# Mutations at a minibinder interface with an MbcA/ParS/Xre antitoxin

This site asks a binder to cover nonpolar side chains while also satisfying exposed backbone groups, which give up hydrogen bonds to water when buried. The target is an MbcA/ParS/Xre antitoxin family protein from Pseudomonadota, and the binder is a 94-residue minibinder. All structures and binding outcomes here are predictions, with no affinity measurements behind them.

Target sequence: MNKGHLANDSVRLVGKARLVGQVQQMVAESGDQEGFDAAAWVEQWLESPLPALGGRKPATFMDTTDGQALVATLLARMQTGAYS

Starting binder: SAADRRRLEAAFENGHIALFVELAERLGLGKEEMLEIARRALERTEDPAARRRARRDLEELEAMSLDELFERLERKREEYGPLPGSPEAEERRQ

Computed backbone of the complex, before any changes:
């Protein structure tokens, strides 16, 4: 029984909206970003296989709140000074 | 330009160091210019945790050559994709 299917859709939707907000804030903190579409960026990025995830797409982690936290941390690390 | 300097300072102050390096690369800044901008941003950072992070970031920038910084930026873009809001990300999305 897949009791979590409707909950997974809601979890993914809420998590995606949170990521869009995170990206919008990051870009705003780093200067003027005329024409930047955070929703479009997130949608494309979620479907992009990443070497940092062993070739998996970030979207595959969005079904759970724990997976969303991992993705949000990954996103934050993209901008930091951790160089390796 | 003054706008470019403000953007570089904001990126450094908020810990967005990969973007800081990318912007410096696109503007053709030398290492001394990058370090001067970073030092001014550090002087303006008042939150203690942010200041400790910024000091660590500055020390790493001082220790690395421009070639090393740009190589690490490219590796980060390969591992994680284009940085959000960067010139590289805008060209990719088109």
């Amino acid at each position: 029984m897949n009791k979590g299917h409707l909950a997974n859709d809601s979890v993914r939707l809420v998590g995606k909206a949170r990521l869009v907000g995170q990206v919008q804030q990051m870009v705003a903190e780093s200067g003027d970003q005329e024409g930047f579409d955070a929703a479009a960026w997130v949608e494309q990025w979620l479907e992009s296989p990443l070497p940092a995830l062993g070739g998996r797409k970030p979207a595959t982690f969005m079904d759970t709140t724990d997976g969303q936290a991992l993705v949000a941390t990954l996103l934050a690390r993209m901008q930091t000074g951790a160089y390796s | 330009s003054a706008a470019d300097r403000r953007r570089l300072e904001a990126a450094f102050e908020n810990g967005h160091i990969a973007l800081f390096v990318e912007l410096a690369e696109r503007l053709g800044l030398g290492k001394e210019e990058m370090l001067e901008i970073a030092r001014r941003a550090l002087e303006r950072t008042e939150d203690p945790a942010a200041r400790r992070r910024a000091r660590r970031d500055l020390e790493e920038l001082e220790a690395m050559s421009l070639d090393e910084l740009f190589e690490r930026l490219e590796r980060k873009r390969e591992e994680y994709g284009p940085l959000p809001g960067s010139p590289e990300a805008e060209e990719r999305r088109q």

Initially, binder helix 1 lies against target E29 and S30, helix 2 bonds to the backbone of target Q79, and helix 5 reaches target A52, L74 and M78. Each trial is compared with the parent, the best design up to that point. Residues belong to the binder unless marked as the target's.

## Helix 5 and its flanking contacts

The first trial, E79→R, scores about level with the parent. This helix 5 residue keeps its backbone hydrogen bond to target A52, trading a further bond to that residue for packing. A contact made through the main chain may explain why charge reversal is tolerated. The mutation is not kept.

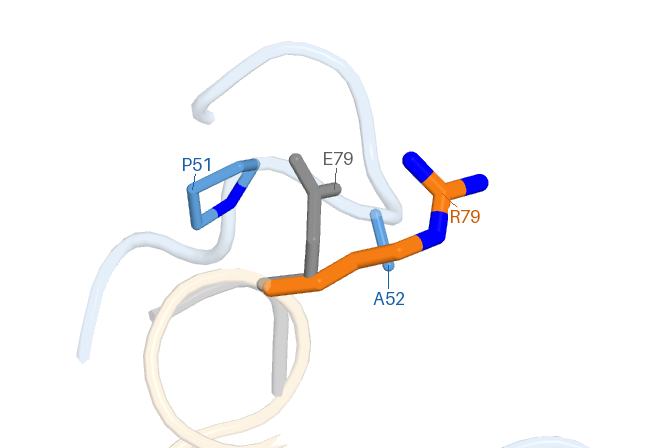
E79→R beside target P51 and A52, with the old side chain gray, the new one orange and target residues blue. In every panel, a dashed line is a polar contact in that particular model; the discussion ignores those that don't recur across predictions.

A10→S + Y80→Q is expected to reduce affinity sharply. In the parent, A10 in helix 1 rests on target S30, while Y80 in helix 5 covers target A52, L74 and M78. The variant has no reliable binding arrangement. Replacing an aromatic ring with a polar amide may be costly here, but the two effects cannot be separated.

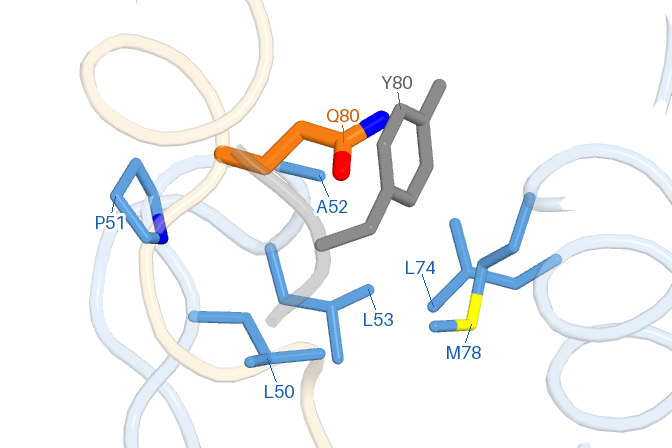
Y80→Q overlaid on the parent's pose, among target L50, P51, A52, L53, L74 and M78.

E79→R + Y80→Q also scores far below the parent, and its position on the target is uncertain. Because E79→R alone changes little, Y80→Q is the likelier cause in this background, perhaps through loss of the ring's nonpolar packing. The starting design remains the parent.

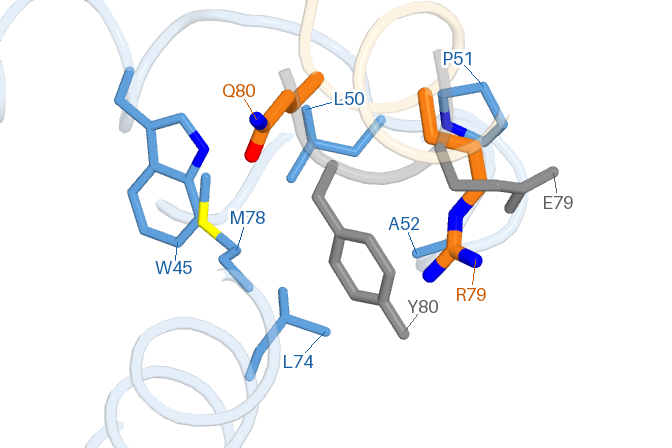
E79→R + Y80→Q on the parent's pose, with target W45, L50, P51, A52, L74 and M78.

With E78→R + E79→R, predicted affinity is essentially unchanged. Position 78 in helix 5 only grazes target P51 with either side chain. R79 preserves the backbone bond to target A52 and packs there, while K76 stops packing against target M78. The pair is set aside.

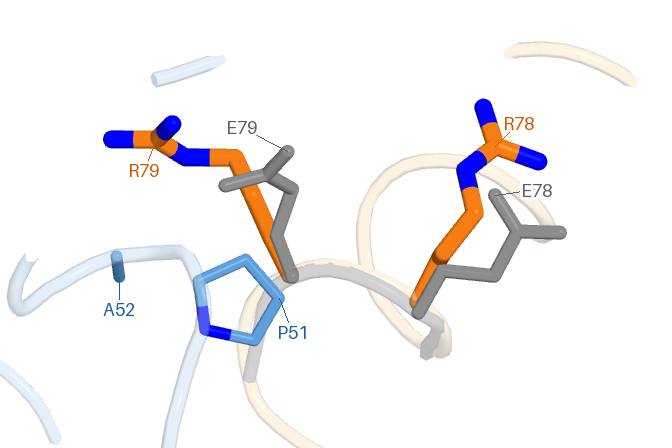
E78→R + E79→R next to target P51 and A52.

Y80→Q + G85→I scores above the parent and replaces it. Q80 loses tyrosine's packing against target A52 but still meets target L74 and M78, and its backbone still bonds to target W45. I85, in the following loop, merely brushes target F36. Elsewhere, L19 gains a backbone bond to target Q79, R7 and L19 settle against target S30, and N14 and H16 lose their bonds to target E29. Replacing flexible glycine may restrict the loop to a shape that accommodates glutamine, although neither mutation is tested alone.

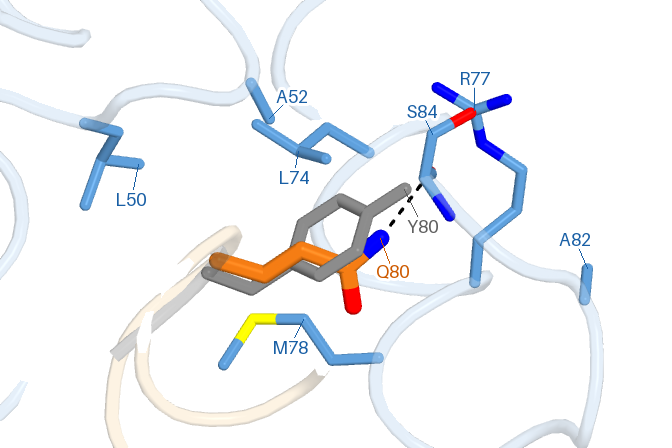
Y80→Q among target L50, A52, L74, R77, M78, A82 and S84.

## Helix 2, helix 5 and the adjoining loop

A large reduction in affinity is expected for L19→T + G81→K. L19 in helix 2 contacts target S30 and Q79, and loop residue G81 lies just within reach of target W45, L50 and M78. The variant cannot be placed with confidence. Threonine offers less nonpolar surface and lysine brings bulk and charge near a hydrophobic patch, so either could be responsible.

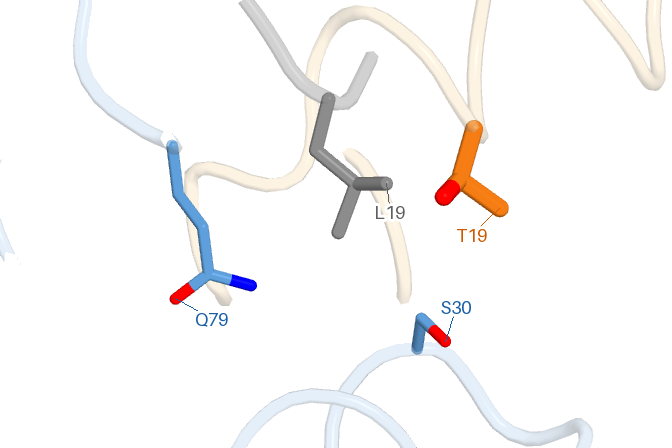
L19→T overlaid on the parent's pose, near target S30 and Q79.

A50→L + P84→F scores far below the parent and yields no dependable complex. A50 in helix 4 has no persistent target contact, whereas loop residue P84 nestles against target V23, M26, F36 and W41. Phenylalanine may be too large there and lacks proline's backbone constraint, though A50→L could also disturb the binder's fold.

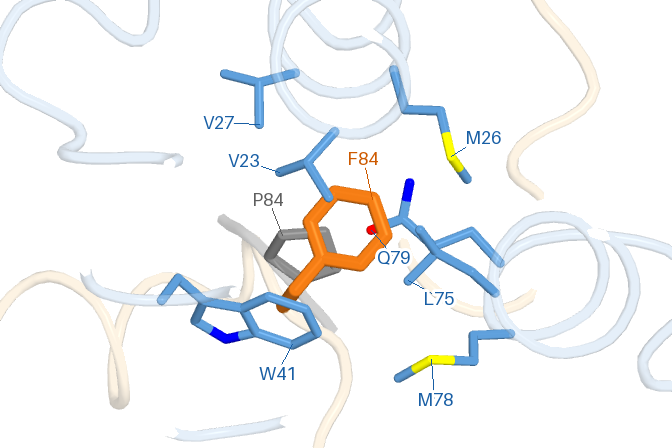
P84→F among target V23, M26, V27, W41, L75, M78 and Q79.

The next trial, I17→V + K76→V, is expected to reduce affinity greatly. In the parent, I17 in helix 2 pairs its backbone with that of target Q79. K76 in helix 5 lies along target M78 and bonds to the backbone of target R77, T80 and A82. Valine has neither lysine's reach nor its amino group, a plausible cause, but I17→V may contribute and the new contacts are unresolved.

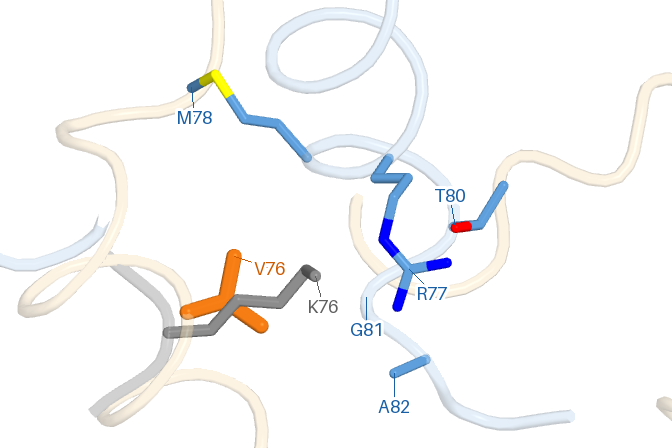
K76→V beside target R77, M78, T80, G81 and A82.

E79→M + R92→K scores on a par with the parent and is not retained. M79 keeps the backbone bond to target A52 and adds packing against target P51 and A52, while R7 loses its packing against target S30. Position 92 in helix 6 makes no lasting contact in either form. The added nonpolar contact brings no evident net benefit.

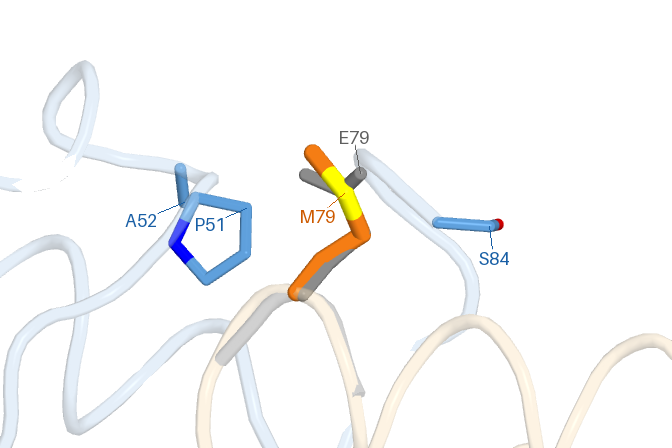
E79→M near target P51, A52 and S84.

L19→I + I85→T is expected to reduce affinity. I19 leans on target Q79 but lacks leucine's backbone bond to it and its contact with target S30. T85, like isoleucine, only skims target F36. Helix 1 contacts shift, with A10 and A11 replacing R7 against target S30, and L83 releases target Q79. Branching close to the backbone may suit position 19 poorly, as with threonine earlier, but both trials include a second mutation.

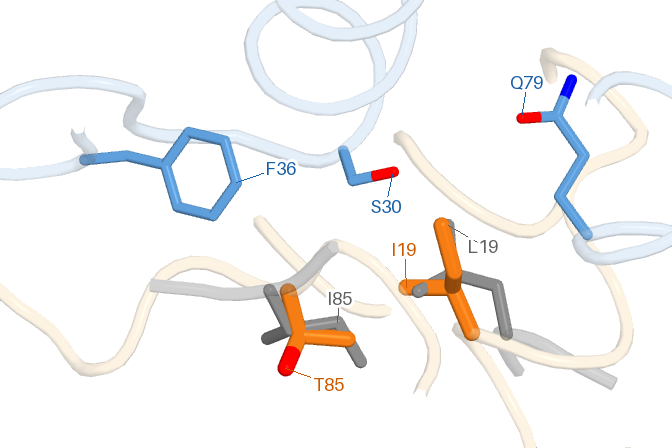
L19→I + I85→T with target S30, F36 and Q79.

Applied to the current parent, E78→R + E79→R is expected to enhance affinity, and both mutations are carried forward. R78 remains marginal to target P51. R79 keeps its backbone bond to target A52 and now bonds to the backbone of target Y83, a residue with which R72 also gains a hydrogen bond. The same pair is neutral in the starting design, so its value appears to depend on Y80→Q + G85→I, possibly through how the target's C-terminal tail lies.

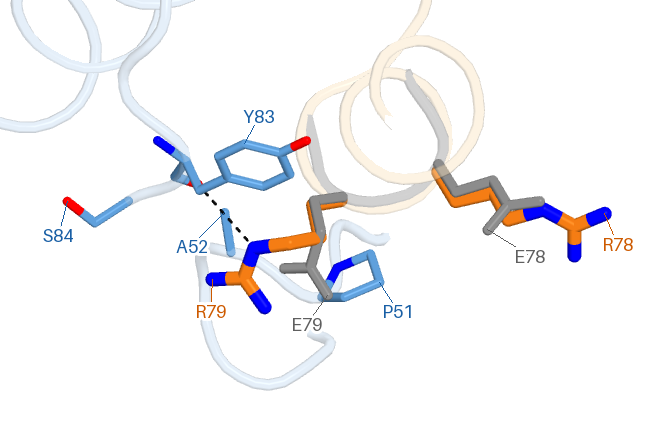
E78→R + E79→R with target P51, A52, Y83 and S84.

## Helix 1, helix 6 and neighboring contacts

R7→G + L83→A scores far below the parent. R7 in helix 1 had covered target S30 and G31, and loop residue L83 had covered target M78 and Q79. No trustworthy pose remains. Both mutations remove packing surface, and glycine may also destabilize the helix, so the loss cannot be assigned to either.

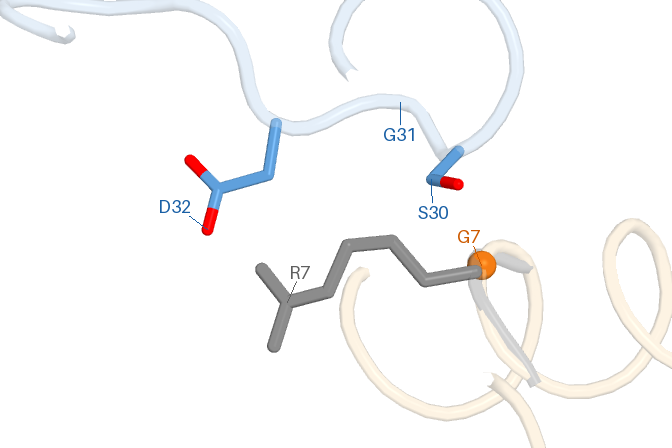
R7→G on the parent's pose, beside target S30, G31 and D32.

On its own, A10→S scores above the parent and is adopted. Serine, like alanine, hardly reaches target E29, so local contacts do not explain the gain. Farther away, S86 gains a backbone hydrogen bond to target S30 and packing against target G31, and E88 bonds to the backbone of target D32, while L19 leaves target S30. The benefit may come from a small repositioning of the binder.

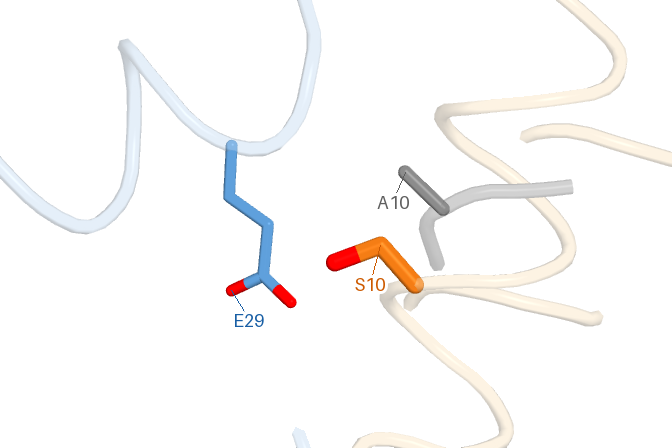
A10→S beside target E29.

R7→E is expected to reduce affinity severely. The parent's arginine lies against target G31, and the variant has no well-defined placement. Glutamate is shorter and brings negative charge near target E29 and D32, so lost packing and repulsion are both plausible.

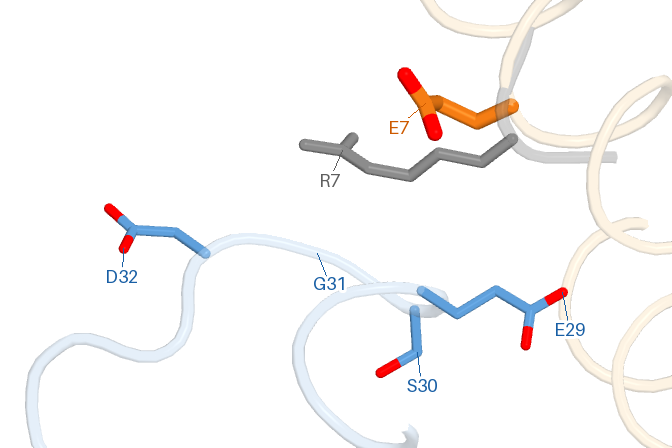
R7→E overlaid on the parent's pose, with target E29, S30, G31 and D32.

With S10→F, the design scores far below the parent. Serine makes only glancing contact with target E29, yet the phenylalanine variant finds no convincing fit. Since alanine and serine are both accommodated, a large ring probably crowds the interface or the binder itself.

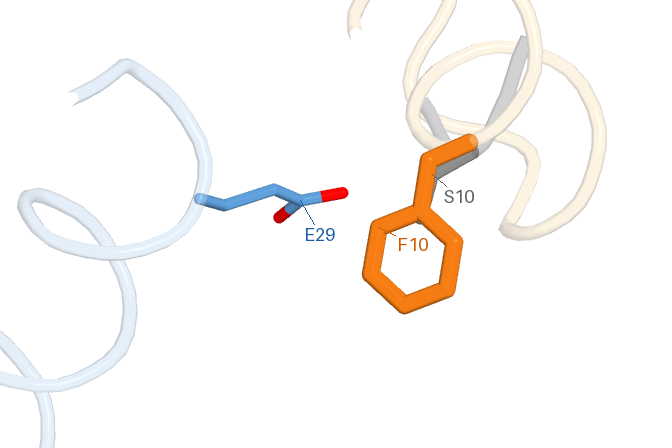
S10→F on the parent's pose, next to target E29.

R79→T + E88→S is expected to reduce affinity by a wide margin. T79 holds the backbone bond to target A52 but loses arginine's packing against target Y83. In helix 6, S88 gives up glutamate's hydrogen bond and packing with target D32. R7 moves from target G31 into a salt bridge with target D32, which evidently does not compensate, and N14 and L19 lose contacts with target E29. Either shortened side chain could account for the result.

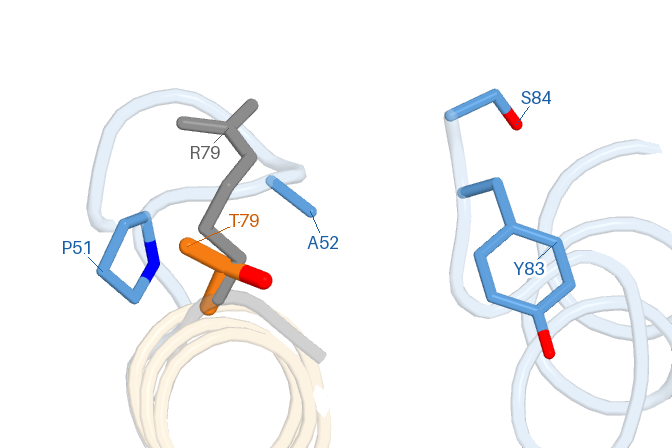
R79→T near target P51, A52, Y83 and S84.

## The assembled interface

The best design carries A10→S + E78→R + E79→R + Y80→Q + G85→I and scores far above the starting binder.

Final binder: SAADRRRLESAFENGHIALFVELAERLGLGKEEMLEIARRALERTEDPAARRRARRDLEELEAMSLDELFERLERKRRRQGPLPISPEAEERRQ

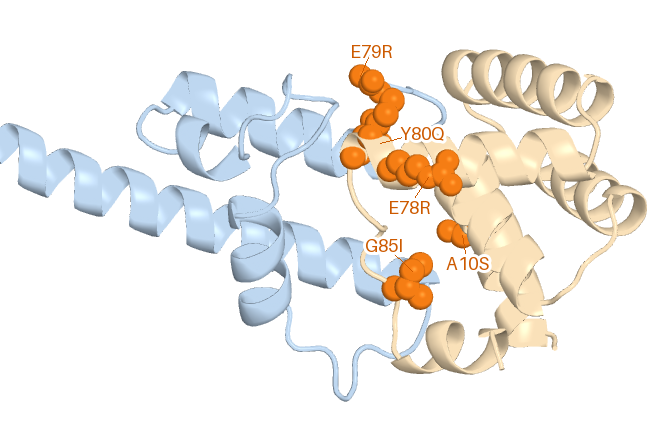
The whole final complex, with the target pale blue, the binder pale orange and side chains that differ from the start as orange spheres.

The predictions favor a binder that combines compact nonpolar packing with hydrogen bonds to the target's backbone. The main chain of I17, A18 and L19 engages target Q79. P84 fits against target V23, M26, V27, F36 and W41, while L83 covers target M78 and Q79. Long polar side chains serve the target's C-terminal region: K76 bonds to the backbone of target R77, T80 and A82, Q80 bonds to that of target A82, Y83 and S84, and R79 rests against target Y83. Glutamine at 80 is favored only in designs that also carry I85, and the arginines at 78 and 79 help only in that background.

Around target E29 to D32, the predictions favor arginine at binder position 7, a small residue at 10, preferably serine, and glutamate at 88. Single mutations argue against an acid at 7 and a bulky ring at 10. With less certainty, paired mutations argue against β-branched residues at 19, lysine at 81, an aromatic ring at 84, and shortening K76, R79, L83 or E88.